# Fitting a minibinder to an IS200-like transposase domain

The surface that this binder covers is made of several β-strands, the loops leading from them and the helices alongside. It belongs to a transposase IS200-like domain-containing protein from Geomicrobium sp. JCM 19055. All structures and outcomes here are predictions from a model, and real binding may differ.

Target sequence: MTVYWQDNPEYGFLVQHTILMPAATKKRIIFHDDYDYLRYYRLLQAAKESYPFELHAYCLMPNHIHLLLETIDHSTTPIMKSVHANYAIYFNKRYDLCGHVFQGRYKAHLIGTLPYFKSASRYIHQNPIEAKLVQQPQDYRWSSYKLYFKPYKQTLVSTEKTLSYFQGIEHYHDFVWGQSPSALKRRGTVPES

Starting binder, 63 residues long: QEVYEDENGNLYTIDANGKRRPFFASIRRFRLEDDDDDDEEEDDKEMDEAFKKIREAAEKDAQ

This is the structural model for those sequences.
């Protein structure tokens, strides 16, 4: 597989950071309750049906979104446009903001190495711990992390490629969290920036 | 500009001096509508910091 696009890096393995907000309020909280998170999740499923892609990880934070996405035939543009335009319509209807402009900003990095892919996967699943929303990554309901542990079928997230780089789920868990079972010490070690 | 891939899957470009440079692409920001927004620079810095953390952790793990 060759990546020629020097001016349009919209294809490949991408780690994305997205900020959405109503322009009129400039409040970055875009998920207020379970219904909001579920709507966004369902819009991702619908977008995958229309514009097939592989999603290796996600995290829906109250005020931003992370995706680890692999394109197939479509670039990220139609995928993200479909999800975010429809979410804005839903949000505006629900919160009585009809007629207000939604602003969406995102950046994506093309992932060209295995260490980078692994690091992106970990970063996404660590985000709720870093934000102090949960104590352990499997406890955050709105990330893909717990899908790696549950033996049930769903159609949005593909866990197999990520897990193939590890010696099973326990190795992946240690990589993401970096904690021993006797973690009586401070909350998870964060690498120095 | 041409982007190349080495044996290990690492992406790079070649600069004017013929040296390989690691390639890290940023996709242009998506806006739902074309509005003036004073927060645009702060959002860019937030996103760039996230990517910096991801890159630095990857480099540390590879050593």

Each mutant is compared with the parent sequence, meaning the best design up to that point.

## 1. Position 28

The starting binder has no reliable pose, so its Arg28, in strand 4, has no contacts to assign. What does methionine in place of Arg28 do?

The mutant ranks higher and becomes the parent sequence. Met28 pairs its backbone with the target's Leu67 and packs against Leu67, Thr76, Met80, Tyr106 and Ala108. This largely nonpolar patch probably suits a flexible, uncharged side chain better than arginine.

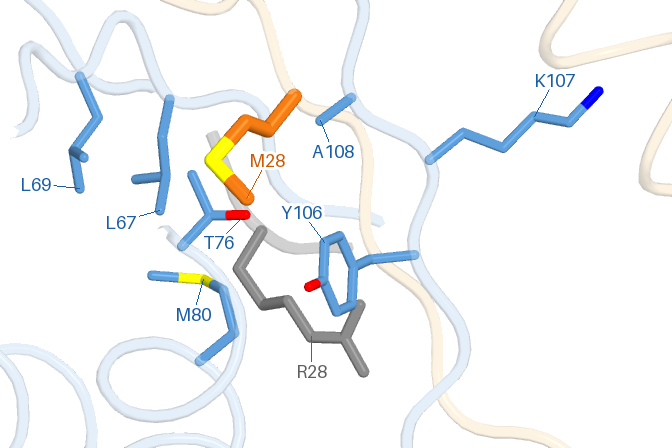
Methionine in place of Arg28 near the target's Leu67, Met80 and Tyr106, with the old binder overlaid on the new pose, the old side chain gray, the new one orange and target residues blue. These views use one predicted model apiece and draw its polar contacts as dashes; some don't hold up in repeat predictions, and the text doesn't count them.

## 2. Position 33

The binder's loop residue Glu33 forms a salt bridge with the target's Arg105 and a backbone hydrogen bond with Gln103. How does lysine in place of Glu33 fare?

The rank is about the same, and the parent sequence stays. Lys33 still rests against Arg105 but loses both polar interactions, which apparently contribute little.

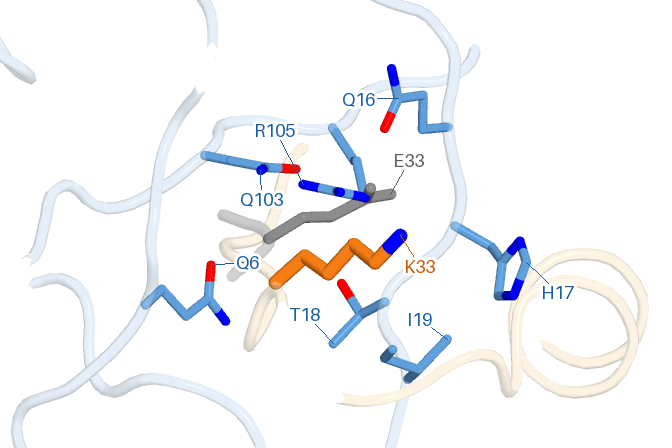
Lysine in place of Glu33, with the target's Gln103 and Arg105.

## 3. Positions 27 and 61

In strand 4, the binder's Ile27 pairs with the target's His109 and packs on His109, Ile111, Ala120 and Ile124. Its helix residue Asp61 forms a salt bridge with the target's Arg122. What follows from histidine in place of Ile27 and glutamate in place of Asp61?

This mutant ranks far lower and has no dependable pose. A polar ring among nonpolar neighbours seems the likelier cause, since glutamate keeps the charge, but the two effects cannot be separated.

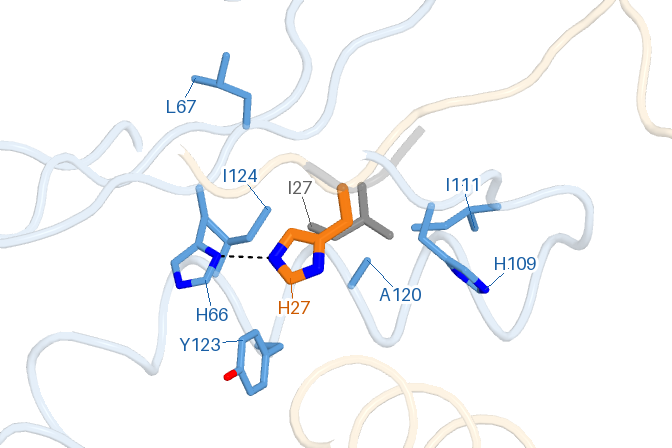
Histidine in place of Ile27, with the target's His109, Ile111, Ala120 and Ile124.

## 4. Positions 24 and 26

The binder's Phe24, in a loop, and Ser26, in strand 4, make backbone hydrogen bonds with the target's Thr71 and Leu69, respectively. What happens with aspartate in place of Phe24 and glycine in place of Ser26?

The pair ranks lower. Neither new residue holds a steady contact, the pose shifts, and the binder's Val3 leaves the target's Lys161 and Tyr165. Glycine's flexibility may loosen the strand, though aspartate could also be responsible.

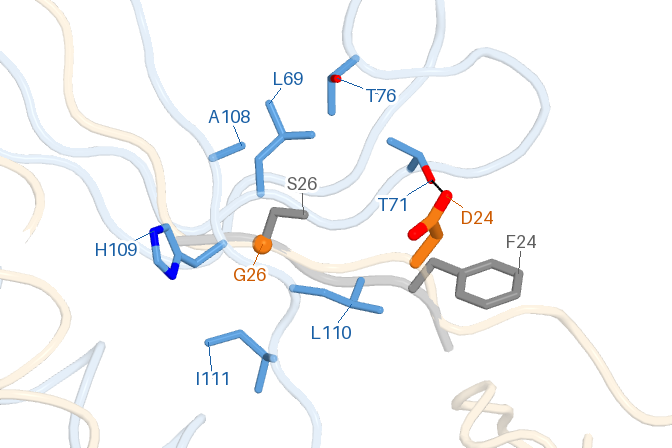
Aspartate in place of Phe24 and glycine in place of Ser26, near the target's Leu69 and Thr71.

## 5. Positions 61 and 63

The binder's Asp61 pairs with the target's Arg122, while its terminal Gln63 has no steady partner. Where do asparagine in place of Asp61 and glutamate in place of Gln63 leave the design?

It ranks lower. Asn61 only grazes the target's Arg122 and Phe175, and Glu63 remains unengaged. The lost salt bridge is a plausible explanation, although that substitution is not tested alone.

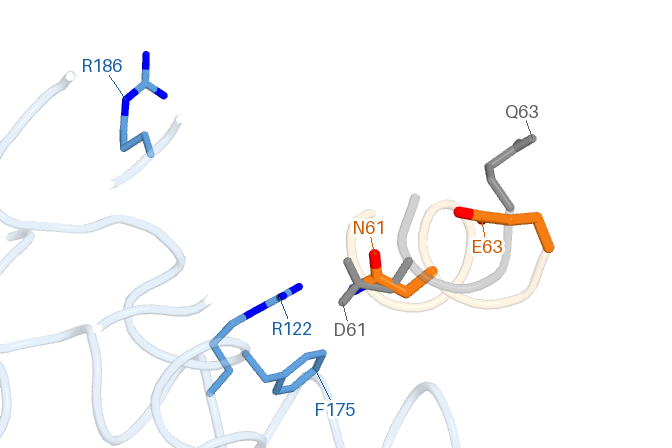
Asparagine in place of Asp61 and glutamate in place of Gln63, with the target's Arg122 and Phe175.

## 6. Position 1

Gln1, at the binder's tip, lies against the target's Lys161. What is the effect of leucine in place of Gln1?

The rank hardly moves, so the parent sequence is retained. Leu1 touches the target's Glu160 and Lys161, while the binder's Asp35 loses a hydrogen bond to the target's Gln103. These charged neighbours probably offer leucine little advantage.

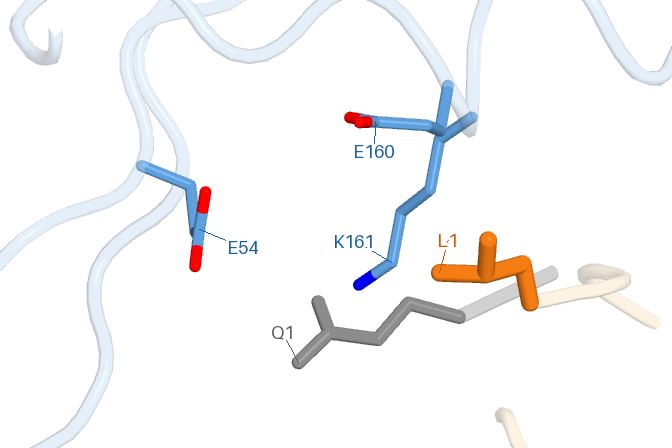
Leucine in place of Gln1, beside the target's Glu160 and Lys161.

## 7. Position 51

Phe51, in the binder's helix, packs on the target's Lys107 and His109. How does proline in place of Phe51 compare?

It ranks lower. Pro51 reaches only His109, and as the pose shifts, the binder's Phe24 and Ile27 lose contact with the target's Thr71 and Ala120, respectively. Proline removes a broad ring and interrupts helical hydrogen bonding, and both probably matter.

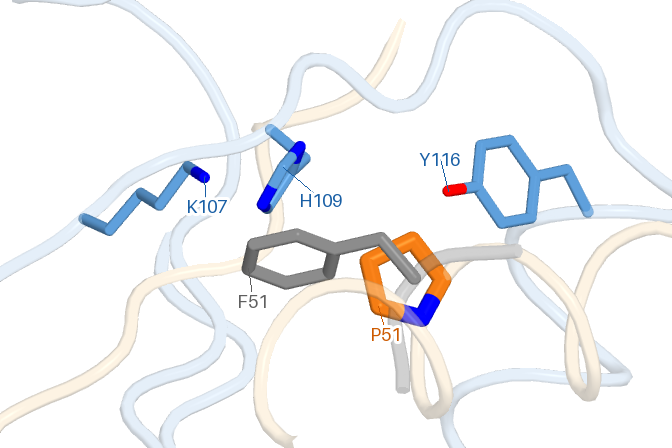
Proline in place of Phe51, with the target's Lys107 and His109.

## 8. Positions 30 and 50

The binder's Phe30, in strand 4, pairs with the target's Ile65 and packs among Ile65, His84, Gly104, Arg105 and Tyr106. Its helix residue Ala50 just brushes the target's Tyr123. What comes of tryptophan in place of Phe30 and lysine in place of Ala50?

The mutant ranks lower, with no trustworthy pose. Tryptophan may be too large for the site, or lysine may crowd Tyr123.

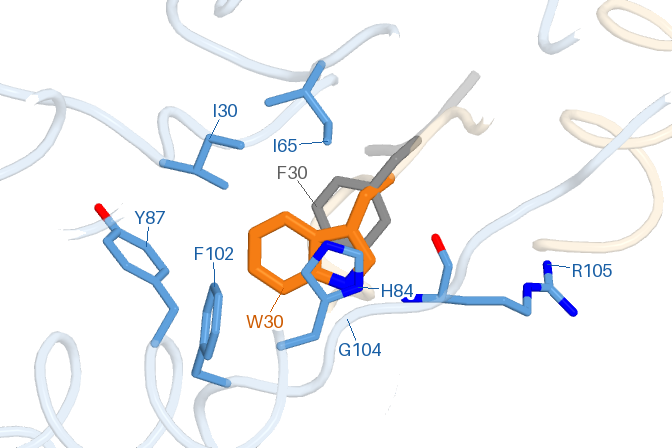
Tryptophan in place of Phe30, near the target's Ile65, His84 and Arg105.

## 9. Position 30

The binder's Phe30 sits between the target's Ile65, His84 and Tyr106. What does asparagine in place of Phe30 do on its own?

The substitution ranks lower. Asn30 touches only the target's Arg105, the backbone pairing with Ile65 disappears and the pose moves. A small polar amide probably cannot fill the space that the phenyl ring occupies.

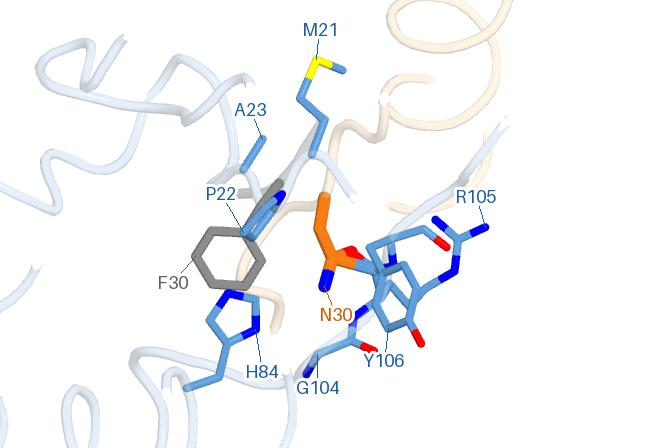
Asparagine in place of Phe30, with the target's His84, Arg105 and Tyr106.

## 10. Position 33

The binder's Glu33 contacts the target's Gln103 and Arg105. How does leucine in place of Glu33 rank?

It comes out roughly level, leaving the parent sequence unchanged. Leu33 keeps the backbone bond to Gln103 and the packing on Arg105, though a few contacts elsewhere lapse. As with lysine, the salt bridge appears dispensable.

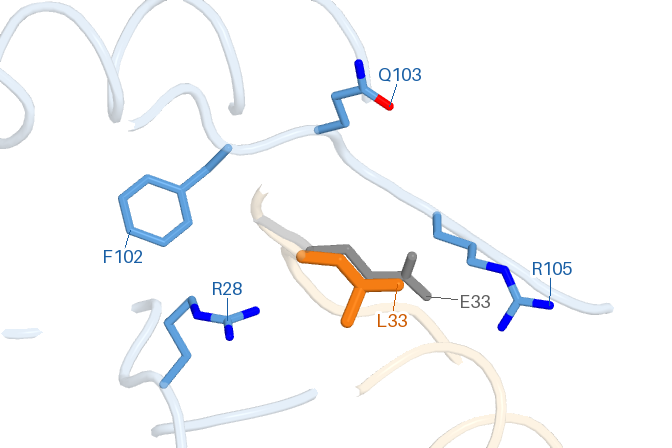
Leucine in place of Glu33, with the target's Gln103 and Arg105.

## 11. Position 24

The binder's Phe24 meets the target's Thr71 through its backbone. What happens with proline in place of Phe24?

This mutant ranks higher and takes over as the parent sequence. Pro24 keeps backbone hydrogen bonding to Thr71. The binder's Gln1 gains hydrogen bonds to the target's Glu70 and Thr71, while its Val3 leaves the target's Tyr165. Proline may stiffen the loop in a shape suited to entering strand 4.

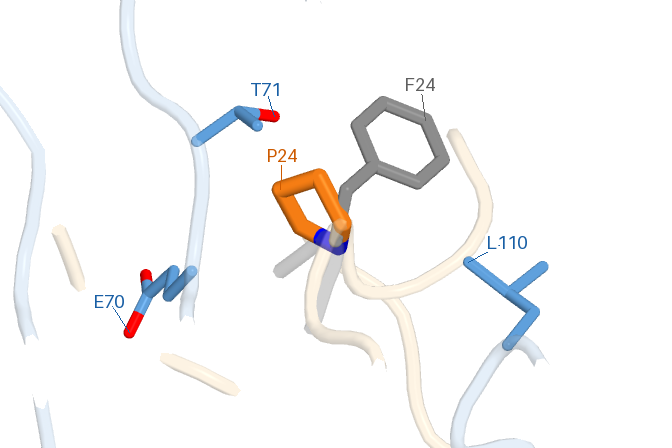
Proline in place of Phe24, near the target's Glu70 and Thr71.

## 12. Positions 32 and 33

The binder's loop residue Leu32 packs on the target's Ile30, Tyr87, Ala88, Phe91 and Phe102, and its neighbour Glu33 pairs with the target's Arg105. What results from phenylalanine in place of Leu32 and lysine in place of Glu33?

The combination ranks higher, and both substitutions are carried forward. Phe32 lies against the target's Ile30, His84, Phe102, Gln103 and Gly104, while Lys33 sits near the like charge of Arg105. Lysine alone made little difference in an earlier parent sequence, so the ring's fit is the likelier source of the gain.

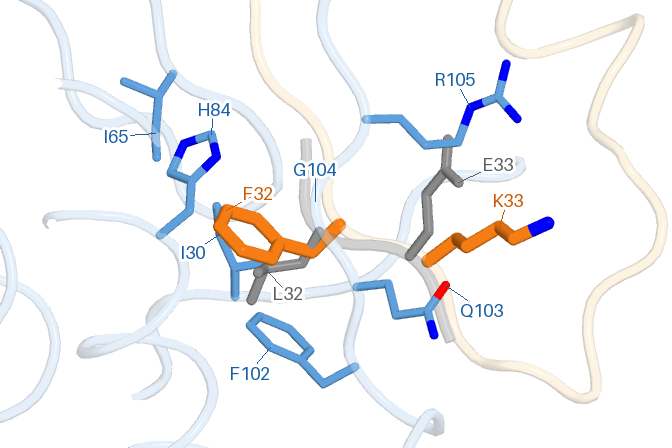
Phenylalanine in place of Leu32 and lysine in place of Glu33, with the target's Ile30, Phe102 and Arg105.

## 13. Positions 28 and 58

The binder's Met28 packs on the target's Thr76, Met80, Tyr106 and Ala108, and its helix residue Ala58 on the target's Pro115 and Tyr116. How do phenylalanine in place of Met28 and isoleucine in place of Ala58 fare?

They rank far lower, and the pose becomes unreliable. Both add bulk where packing already exists, so either a rigid ring or a branched side chain may fail to fit.

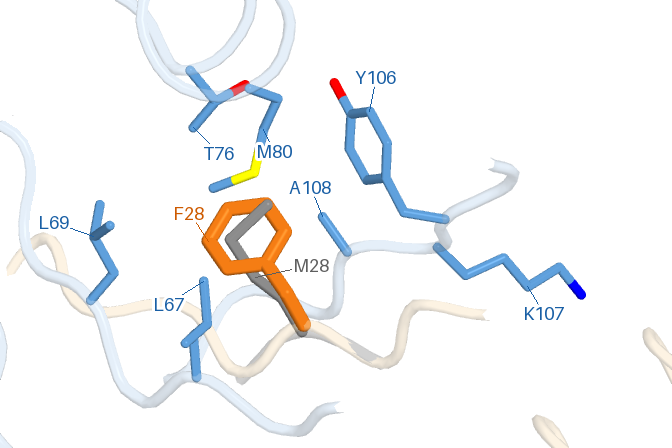
Phenylalanine in place of Met28, among the target's Thr76, Met80, Tyr106 and Ala108.

## 14. Position 37

Asp37, in a binder loop, has no lasting contact with the target. What does phenylalanine in place of Asp37 bring?

The rank is essentially unchanged, and the substitution is not kept. Phe37 merely skims the target's Pro22. The binder's Asp44 gains contact with the target's Lys107, while its Glu40 loses a salt bridge to the target's Arg105. The ring probably finds too little surface to bury.

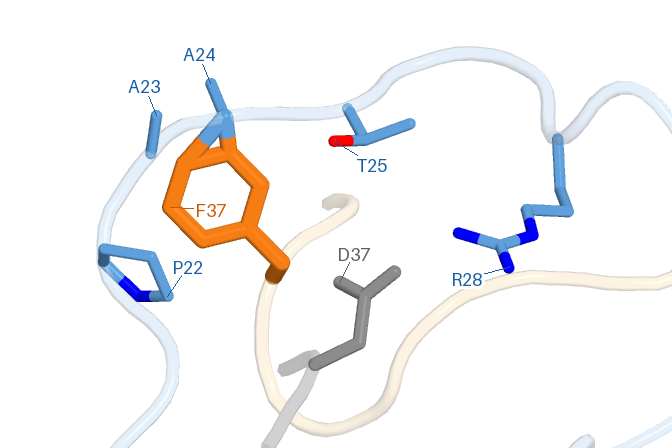
Phenylalanine in place of Asp37, near the target's Pro22.

## 15. Positions 2 and 26

The binder's loop residue Glu2 has no steady partner, and its Ser26 pairs with the backbone of the target's Leu69. What follows from lysine in place of Glu2 and alanine in place of Ser26?

The mutant ranks higher and becomes the parent sequence. Ala26 keeps the pairing and adds packing on the target's Leu110, while the binder's Phe23 trades the target's Lys161 for Ile111. A small nonpolar side chain plausibly suits this spot. Lys2 stays unengaged, but its charge could still contribute.

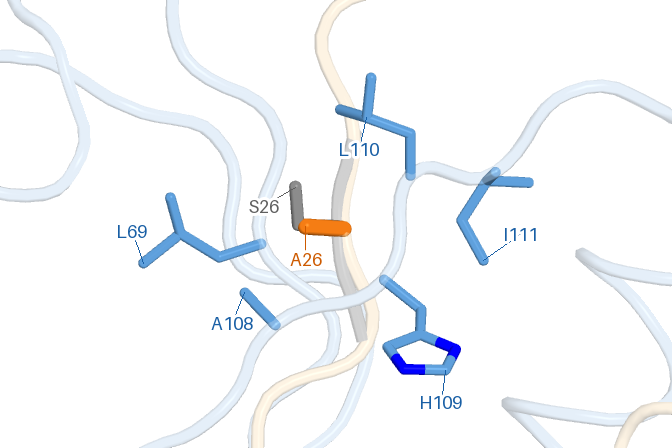
Alanine in place of Ser26, with the target's Leu69 and Leu110.

## 16. Positions 23 and 31

The binder's loop residue Phe23 packs on the target's Glu70, Ile111 and Phe117, and its Arg31, in strand 4, pairs with the backbone of the target's Arg105. What happens with histidine in place of Phe23 and glutamine in place of Arg31?

The result ranks far lower. His23 makes only faint contact with Glu70 and Ile111, and the binder's Gln1 loses its hydrogen bonds to the target. Gln31 keeps its pairing and adds contact with the target's His64. Weaker nonpolar packing at position 23 is the likelier cause, though neither substitution is isolated.

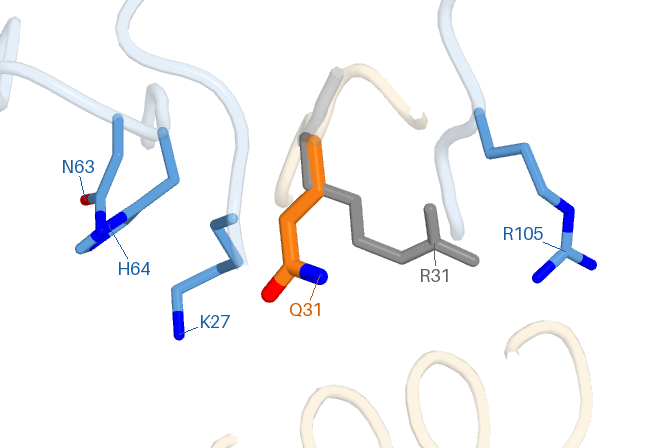
Glutamine in place of Arg31, with the target's His64 and Arg105.

## What this target wants

The best design comes from mutant 15 and ranks far higher than the start, with a confidently predicted interface. It carries Lys2, Pro24, Ala26, Met28, Phe32 and Lys33.

Final binder: QKVYEDENGNLYTIDANGKRRPFPAAIMRFRFKDDDDDDEEEDDKEMDEAFKKIREAAEKDAQ

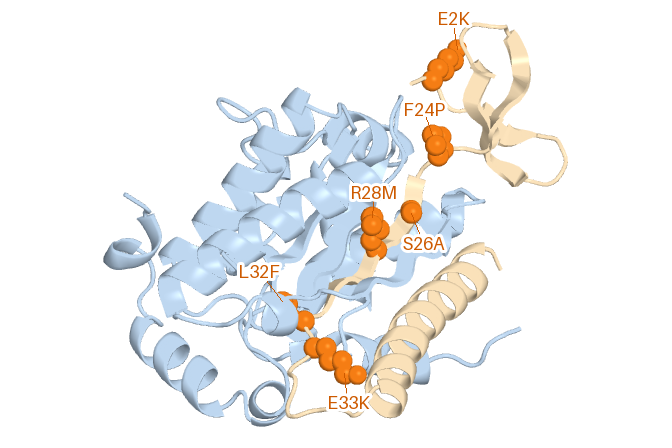
The final complex, with the target pale blue, the binder pale orange and side chains that differ from the start as orange spheres.

The predictions favor a binder strand, residues 25 to 31, that pairs with the target's Ile65, Leu67 and Leu69 on one side and Arg105, Lys107, His109 and Ile111 on the other. Flexible, nonpolar methionine at binder position 28 and phenylalanine at 30 have the clearest support, along with proline at 24 just before the strand. Evidence from paired substitutions also favors small alanine at 26, aliphatic isoleucine at 27 and phenylalanine at 23 and 32.

On the binder's helix, the predictions favor Phe51 against the target's Lys107 and His109, and probably an acidic residue at 61 facing the target's Arg122. Binder positions 1, 33 and 37 tolerate the changes tried.

Proline at helix position 51 and a small polar residue at 30 are best avoided. With less certainty, so are histidine at 23 or 27, aspartate at 24, glycine at 26 and extra bulk at 28, 30, 50 or 58.